# Substitutions in an antibody Fv against an HTH deoR-type domain-containing protein

The binder, an antibody Fv, covers a surface of the HTH deoR-type domain-containing protein made up of a helix face, neighbouring strands and a loop. Basic side chains surround a small nonpolar patch there. All structures and outcomes are computed rather than measured, with the effect of each sequence change inferred from a prediction of the interface.

Target: MAVDFYKDRFTEENLKKSGLNERQIKAVIYVKEKRKITNRDYQKEFSVSRQTATRDLTELVEKKLFKLQGTGKRDISYLLRAEQMRHK

Starting design: VH: QVQLVQSGAEVKKPGSSVKVSCKASGGTFSDLAISWVRQAPGQGLEWMGGINPKSGSTNYAQKFQGRVTITADESTSTAYMELSSLRSEDTAVYYCARNYIMSVDDDEDVWGQGTTVTVSS VL: QSVLTQPPSVSEAPRQRVTISCSGSSSNIDDILFNWYQQLPGKAPKLLIYYNDDRPSGVSDRFSGSKSGTSASLAISGLQSEDEADYYCAALDLGTSSVVFGGGTQLTVL

Predicted structure:
Amino acid sequence: MAVDFYKDRFTEENLKKSGLNERQIKAVIYVKEKRKITNRDYQKEFSVSRQTATRDLTELVEKKLFKLQGTGKRDISYLLRAEQMRHK
Amino acid sequence: QVQLVQSGAEVKKPGSSVKVSCKASGGTFSDLAISWVRQAPGQGLEWMGGINPKSGSTNYAQKFQGRVTITADESTSTAYMELSSLRSEDTAVYYCARNYIMSVDDDEDVWGQGTTVTVSS
Amino acid sequence: QSVLTQPPSVSEAPRQRVTISCSGSSSNIDDILFNWYQQLPGKAPKLLIYYNDDRPSGVSDRFSGSKSGTSASLAISGLQSEDEADYYCAALDLGTSSVVFGGGTQLTVL
């Protein structure tokens, strides 16, 4: 199997093309460094309500940038989703 | 390849409890949650709850809150679901699944074979 | 209580396309992710679609999912006799940390 360079879809430039708001772009950068983010982390980092955090984070999952880990109570975390090689 | 092997069929009286085990074989527990789902005869799927085996954190469906207890023993790679105050309506096949309904990994969709629990007088 | 409505049954001819609907009543549709499960007779369920439209490895691209408004759809193209099964949607509400299955849809390929 050939080793390919991953195109870094998590750069600020590429994230702006994905229709994300500024909080969401910063959240992706946050997770690149911190490895994960919770809803509570998101609320604190961006001074938003739980509902706004939930909406922003859910969109990041729907756009295939984040994946979930945990049981859905207080331990759910959002992690970067590895890019899958498709349609070479 | 991880497999989930569940304990055998059980016949219980109303008012008693049942504890079903779910052992991971051919691999280890991961950070992914273990879910419990049941299916009454001729009926649909019903989510009961789940556990993160590493942290011990649980999430229960409201319908079962107070009657269900889900635990995990990481050292034996075994999860357990205990349902108390059994009624005839609890007669069902009980499944454990490693691919968690709240959290999902592409290659981790593994279900146990199911455990039939029959509640009769 | 189940708040996800699926048709009890659908049928369609081989090689055709069928859709299975999954409708919920929710004020926070943006907080909900949908999964789909296939259950062959006598078998445990199998994850077919997650996060609305993602397919696990090994699931045919004949299966596709989508989310629109307050509902989700599973589409199956190129129907085969092996597709005869029960299909369940599940709603993953990230706002309330709850999971609900739909009632299931029996697919017949005539």
């Amino acid at each position: 199997m050939a080793v390919d360079f991953y195109k870094d879809r998590f750069t600020e430039e590429n994230l702006k093309k994905s229709g994300l708001n500024e909080r969401q772009i910063k959240a992706v950068i946050y997770v690149k460094e911190k490895r994960k983010i919770t809803n509570r982390d998101y609320q604190k980092e961006f001074s938003v309500s739980r509902q706004t955090a939930t909406r922003d984070l859910t969109e990041l999952v729907e756009k295939k940038l984040f994946k979930l880990q945990g049981t859905g109570k207080r331990d759910i975390s959002y992690l970067l989703r590895a890019e899958q090689m498709r349609h070479k | 390849q991880v497999q989930l092997v569940q304990s055998g069929a059980e016949v219980k009286k109303p008012g008693s409890s049942v504890k079903v085990s779910c052992k991971a074989s051919g691999g280890t527990f991961s950070d992914l949650a273990i879910s419990w789902v049941r299916q009454a005869p001729g009926q649909g799927l019903e989510w009961m709850g789940g556990i993160n085996p590493k942290s011990g954190s649980t999430n229960y469906a409201q319908k079962f809150q107070g009657r269900v207890t889900i635990t995990a023993d990481e050292s034996t790679s075994t999860a357990y679901m205990e349902l108390s105050s059994l009624r005839s309506e609890d007669t069902a096949v009980y499944y454990c699944a490693r691919n968690y309904i709240m959290s999902v990994d592409d290659d981790e969709d593994v279900w146990g074979q199911g455990t039939t629990v029959t509640v009769s007088s | 209580q189940s708040v996800l409505t699926q048709p009890p049954s659908v049928s369609e001819a081989p090689r055709q396309r069928v859709t299975i609907s999954c409708s919920g009543s929710s004020s926070n549709i943006d907080d909900i992710l949908f999964n789909w499960y296939q259950q062959l007779p006598g078998k445990a369920p199998k994850l077919l679609i997650y996060y609305n439209d993602d397919r696990p490895s090994g699931v045919s691209d004949r299966f596709s999912g989508s989310k629109s408004g307050t509902s989700a759809s599973l589409a199956i193209s190129g129907l085969q006799s092996e597709d005869e099964a029960d299909y369940y949607c599940a709603a993953l509400d990230l706002g309330t940390s709850s999971v609900v299955f739909g009632g299931g849809t029996q697919l017949t390929v005539l």

Numbering is sequential along each chain, rather than following an antibody scheme. Each candidate is built on and compared with the incumbent, the best design so far.

## Light-chain Y50F+D54Y+S97G

With light-chain Y50F+D54Y+S97G, the binder is expected to bind much less tightly. Framework Y50 loses the hydroxyl that hydrogen-bonds to target R81. In CDR-L2, tyrosine gives up D54's salt bridges to target K64 and R81, instead resting against both and bonding to the V61 backbone. In CDR-L3, glycine loses S97's hydrogen bond to the target G72 backbone. These polar losses plausibly add up, and the starting design remains the incumbent.

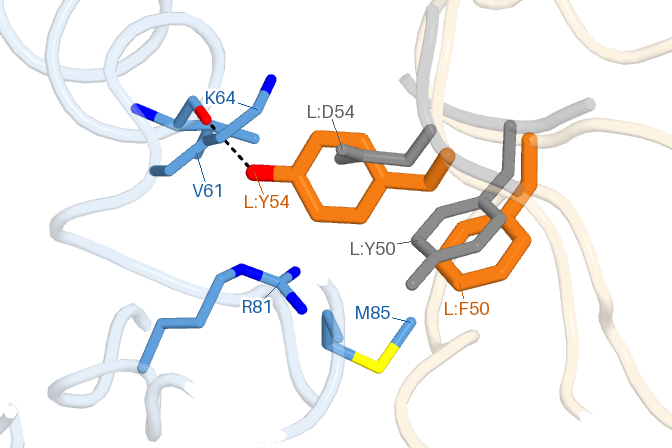
Light-chain D54Y+Y50F near target V61, K64 and R81, with old side chains gray, new ones orange and target residues blue. The close-ups each come from a single predicted structure, whose polar contacts are dashed; the discussion ignores those that don't recur across predictions.

## Heavy-chain S57L and light-chain Y51S

Incorporating heavy-chain S57L and light-chain Y51S is predicted to reduce affinity sharply. In the incumbent, S57 of CDR-H2 lies against target D75, while Y51 of CDR-L2 covers target V61, K67 and L68 and hydrogen-bonds to the L68 backbone. Serine is probably too short to replace that ring, but the candidate has no reliable pose to confirm this and is dropped.

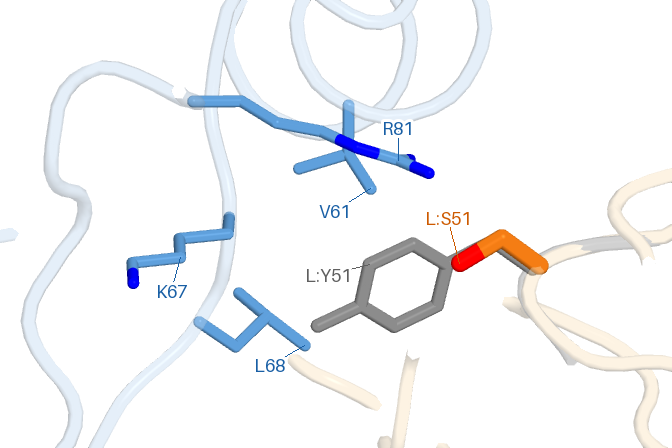
Light-chain Y51S, laid onto the incumbent's pose, near target V61, K67 and L68.

## Heavy-chain G50T and light-chain D31W

Here heavy-chain G50T and light-chain D31W lower predicted binding steeply. G50 of CDR-H2 originally grazes target T71, and D31 of CDR-L1 rests on target T54. Both replacements add bulk and may crowd the interface, although the complex is too uncertain to show it. Neither is kept.

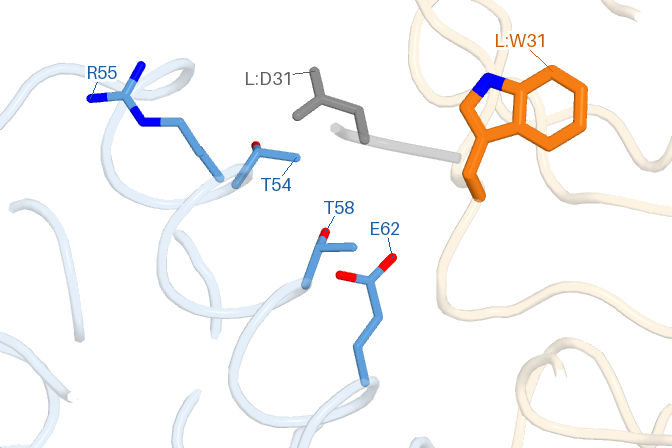
Light-chain D31W, laid onto the incumbent's pose, near target T54, R55 and T58.

## Light-chain D30S+Y51V

With light-chain D30S+Y51V, the modelled complex seems more loosely bound. Position 30 in CDR-L1 only brushes target R55 and T58 with either residue. Valine at 51 still reaches target V61 but loses K67, L68 and the hydrogen bond. The missing tyrosine is the likelier cause, and the incumbent stands.

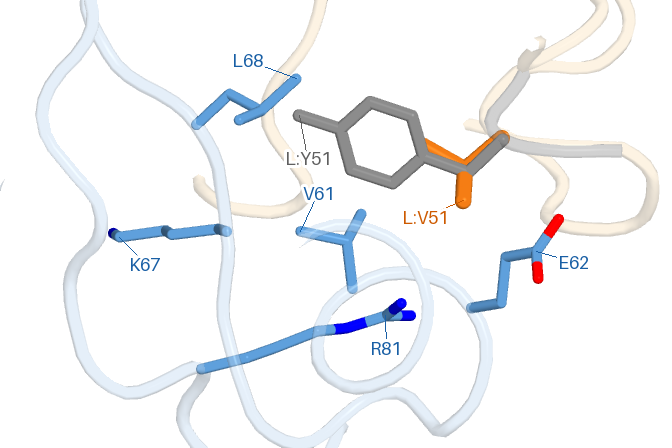
Light-chain Y51V near target V61, K67 and L68.

## Light-chain L33E+L94Y

For light-chain L33E+L94Y, the model expects binding to fall a long way. The incumbent's leucines cover the nonpolar patch: L33 of CDR-L1 meets target T58, V61 and E62, and L94 of CDR-L3 meets target T58 and L68. Glutamate would put a negative charge beside E62, and tyrosine needs more room. With no dependable pose, these remain inferences, and the candidate is discarded.

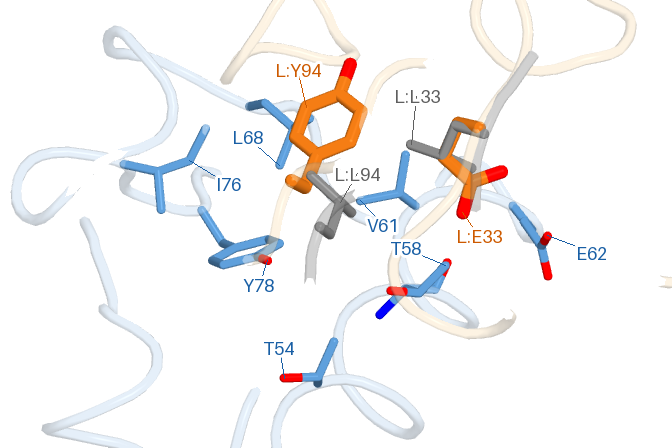
Light-chain L33E+L94Y, laid onto the incumbent's pose, near target T58, V61, E62 and L68.

## Light-chain L33P+L94R

The light-chain L33P+L94R variant's predicted grip on the target is far looser than before. Proline shortens the side chain over target V61 and constrains the loop, while arginine brings charge toward target L68. The pose is again unresolved, consistent with a patch that prefers leucines. Both are retained.

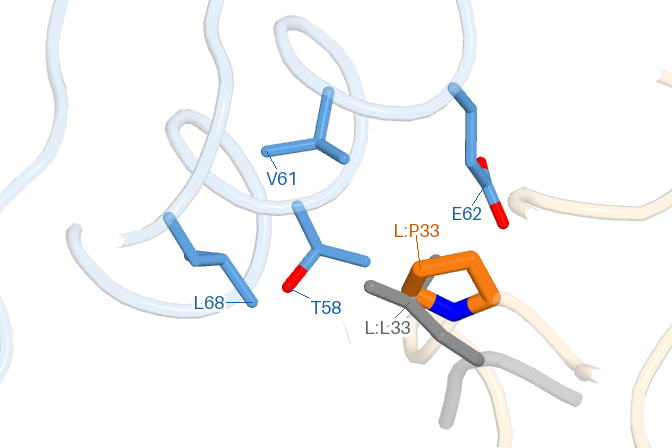
Light-chain L33P, laid onto the incumbent's pose, near target T58, V61 and E62.

## Light-chain L94Y+G95R

With light-chain L94Y+G95R, the binder is expected to bind far less tightly. Tyrosine leaves the leucine's site on target T58 and L68 for T54, and its backbone hydrogen-bonds to target R50. G95 previously made a backbone bond to R50, whereas arginine scarcely reaches it. Lost nonpolar contact and like-charge repulsion could both contribute, and the pair is rejected.

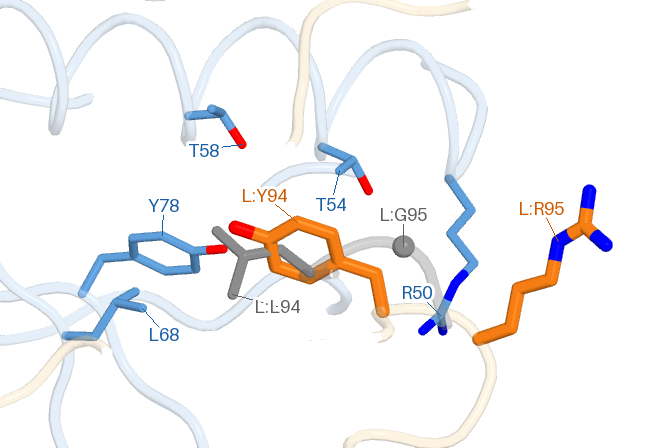
Light-chain L94Y+G95R near target R50, T54, T58 and L68.

## Heavy-chain S57H+N59H and light-chain D54E

Incorporating heavy-chain S57H+N59H and light-chain D54E is predicted to reduce affinity greatly. The histidines replace small CDR-H2 residues at the target loop, where S57 meets D75 and N59 touches K73 and bonds to the T71 backbone. Glutamate preserves the charge facing target K64 and R81 but lengthens its reach. No trustworthy pose emerges to separate these effects, and the incumbent is unchanged.

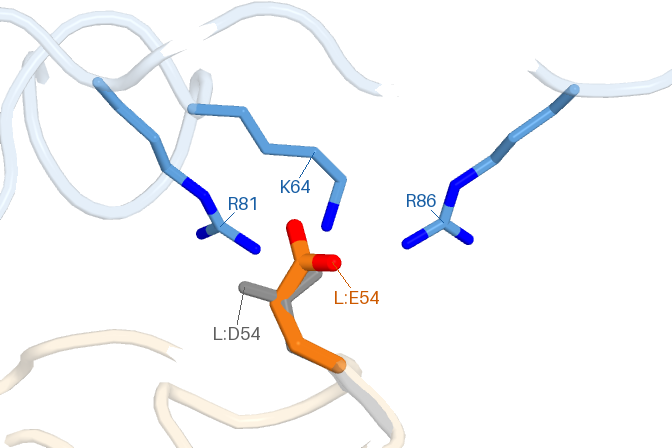
Light-chain D54E, laid onto the incumbent's pose, near target K64 and R81.

## Heavy-chain M102S and light-chain L33K

Here heavy-chain M102S and light-chain L33K lower computed binding sharply. Serine removes most of the CDR-H3 side chain that lies on target T71 and G72. Lysine could in principle pair with target E62, but it also places charge over V61. Lost nonpolar contact is a reasonable guess, since the binder cannot be placed with confidence. Neither substitution advances.

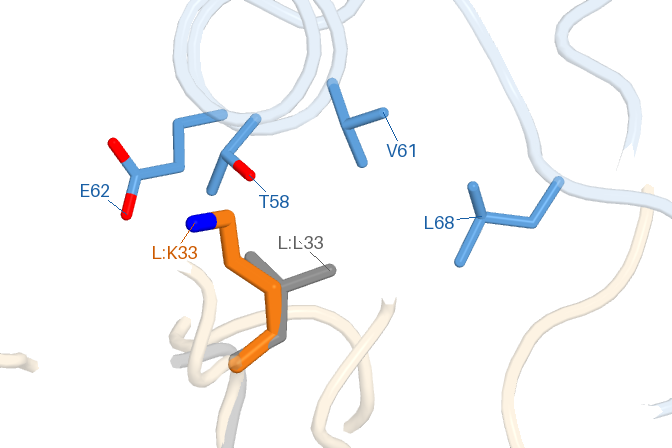
Light-chain L33K, laid onto the incumbent's pose, near target T58, V61 and E62.

## Light-chain Y50W+S97P

With light-chain Y50W+S97P, the predicted complex seems more loosely bound. Tryptophan leans on target R81 without the tyrosine's hydrogen bond, and neighbouring light-chain Y51 loses contact with target K67. Proline exchanges the serine's bond to target G72 for contact with K73 and I76. Either change could be responsible, and the starting design stays.

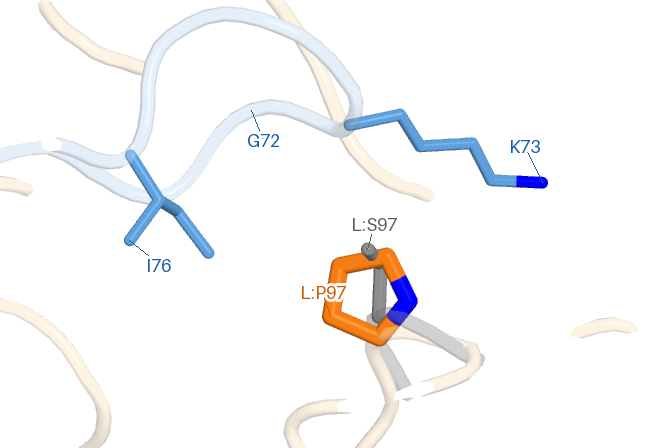
Light-chain S97P near target G72, K73 and I76.

## Light-chain D31N+S97P

For light-chain D31N+S97P, the model expects binding to rise. Asparagine rests on target T54 as aspartate did, with a similar shape but no charge. Proline forgoes the hydrogen bond and fits against target G72, K73 and I76, possibly also stiffening CDR-L3. Neither substitution is tested alone, but the result suggests that Y50W was the liability in the previous candidate. This design becomes the incumbent.

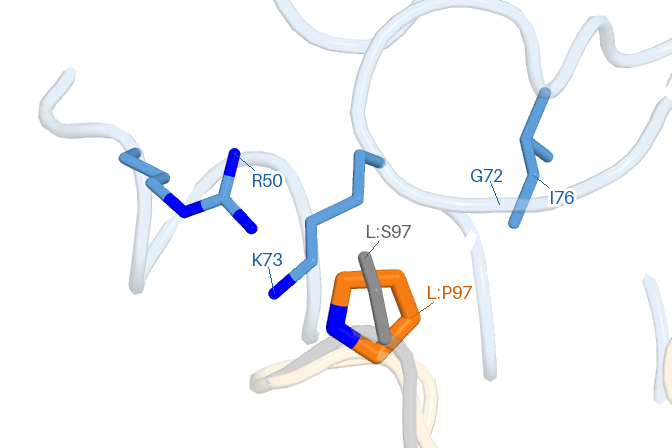
Light-chain S97P near target R50, G72, K73 and I76.

## Heavy-chain N59W and light-chain D53E+T96Y

The modelled grip of the variant carrying heavy-chain N59W and light-chain D53E+T96Y is much looser than before. N59, now lying on target G72 and K73, gives way to a tryptophan on T71 and G72. Glutamate at 53 in CDR-L2 keeps the salt bridge to target K64, while tyrosine at 96 in CDR-L3 loses a marginal contact with target K73. Added bulk may not suit this loop, but the contacts do not account for so large a drop. The candidate is set aside.

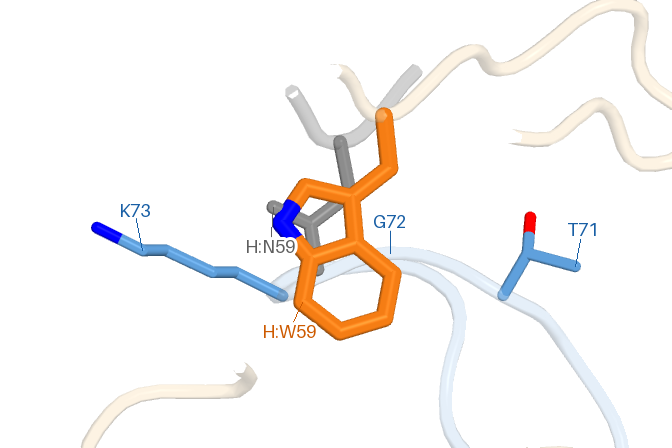
Heavy-chain N59W near target T71, G72 and K73.

## Heavy-chain S55N+I101F+V104G

With heavy-chain S55N+I101F+V104G, the binder is expected to bind more tightly. Position 55 in CDR-H2 stays at the fringe of target D75. In CDR-H3, phenylalanine skims target L68 and G70 where isoleucine had no consistent contact, and glycine skims K67 and L68 where valine grazed only L68. Heavy-chain S103 loses its hydrogen bond to the target G70 backbone. These faint contacts do not explain the gain, which may reflect CDR-H3 settling differently. All three are carried forward.

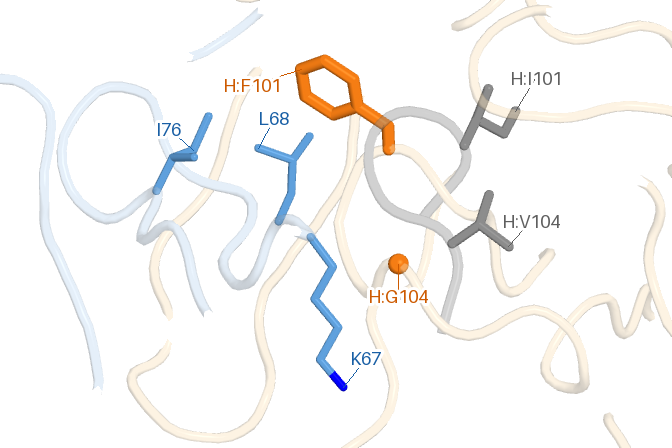
Heavy-chain I101F+V104G near target K67, L68 and I76, with the earlier binder laid onto the new pose.

## Heavy-chain S57W and light-chain R55K

Incorporating heavy-chain S57W and light-chain R55K is predicted to reduce affinity. Tryptophan adds target R74 to the serine's contact with D75, and heavy-chain Y100 gains target T71, but heavy-chain N59 loses target K73. In CDR-L2, lysine lacks the bond that the R55 backbone makes to target R86. The losses apparently outweigh the added contact, so the incumbent remains.

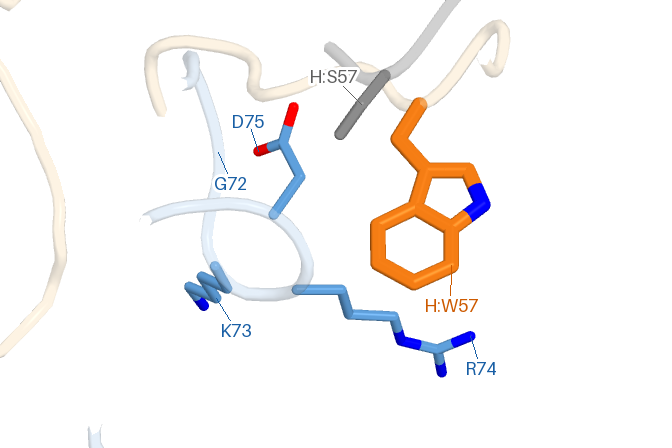
Heavy-chain S57W near target K73, R74 and D75.

## Heavy-chain K54S and light-chain P97F

Here heavy-chain K54S and light-chain P97F lower predicted binding. Position 54 in CDR-H2 has no stable target contact with either residue. Phenylalanine adds target G72 to the proline's current contacts with K73 and I76, but light-chain Y51 loses its bond to the target L68 backbone. The larger ring may shift the binder on the strand, and the pair is not adopted.

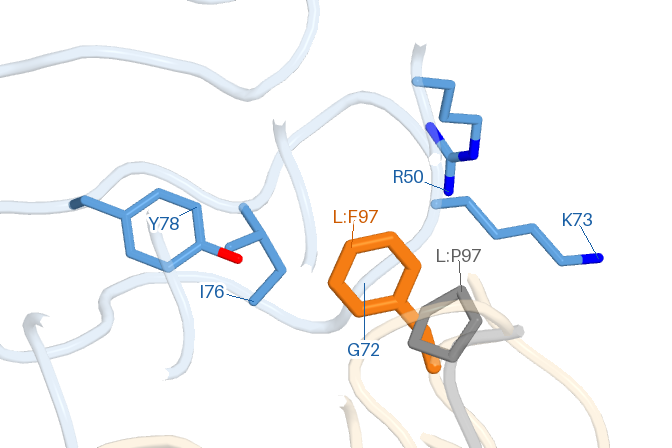
Light-chain P97F near target G72, K73 and I76.

## The resulting design

The best design combines heavy-chain S55N+I101F+V104G with light-chain D31N+S97P. Its interface is confidently modelled, and it is predicted to bind more tightly than the start.

Final design: VH: QVQLVQSGAEVKKPGSSVKVSCKASGGTFSDLAISWVRQAPGQGLEWMGGINPKNGSTNYAQKFQGRVTITADESTSTAYMELSSLRSEDTAVYYCARNYFMSGDDDEDVWGQGTTVTVSS VL: QSVLTQPPSVSEAPRQRVTISCSGSSSNIDNILFNWYQQLPGKAPKLLIYYNDDRPSGVSDRFSGSKSGTSASLAISGLQSEDEADYYCAALDLGTPSVVFGGGTQLTVL

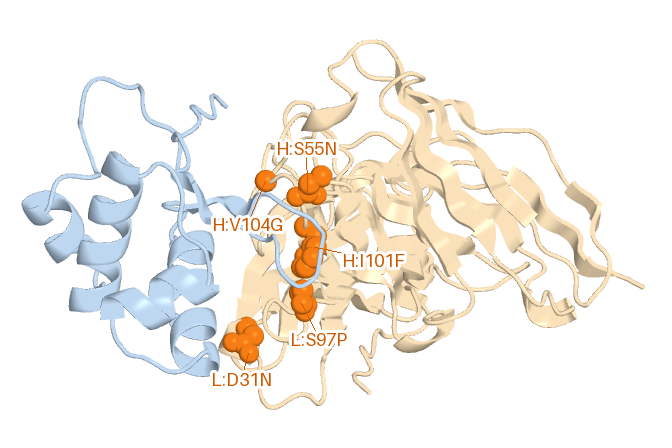
The whole final complex, with the target pale blue, the binder pale orange and side chains that differ from the start as orange spheres.

## What the target wants from a binder

The predictions favor a nonpolar core with polar anchors around it, although every candidate combines substitutions and so individual preferences are inferred. Light-chain L33 and L94 supply leucine-sized cover for target T58, V61 and L68. Light-chain Y51 provides both a ring and a hydrogen bond at the strand, and light-chain Y50 offers a hydroxyl to target R81.

Complementary charges line the rim. Light-chain D53 and D54 pair with target K64, D54 also with target R81, light-chain K67 with target E62, and heavy-chain D105 with target K67.

Along the target loop from G70 to I76, the predictions favor compact residues at heavy-chain 57 and 59 and proline at light-chain 97. Heavy-chain N52 hydrogen-bonds to target D75, while heavy-chain M102 lies on G70 and T71 and bonds to G70 backbone to backbone.

The changes to avoid are charge in place of the core leucines, loss of either tyrosine's hydrogen bond, and large rings at heavy-chain 57 and 59 or light-chain 31, 94 and 97.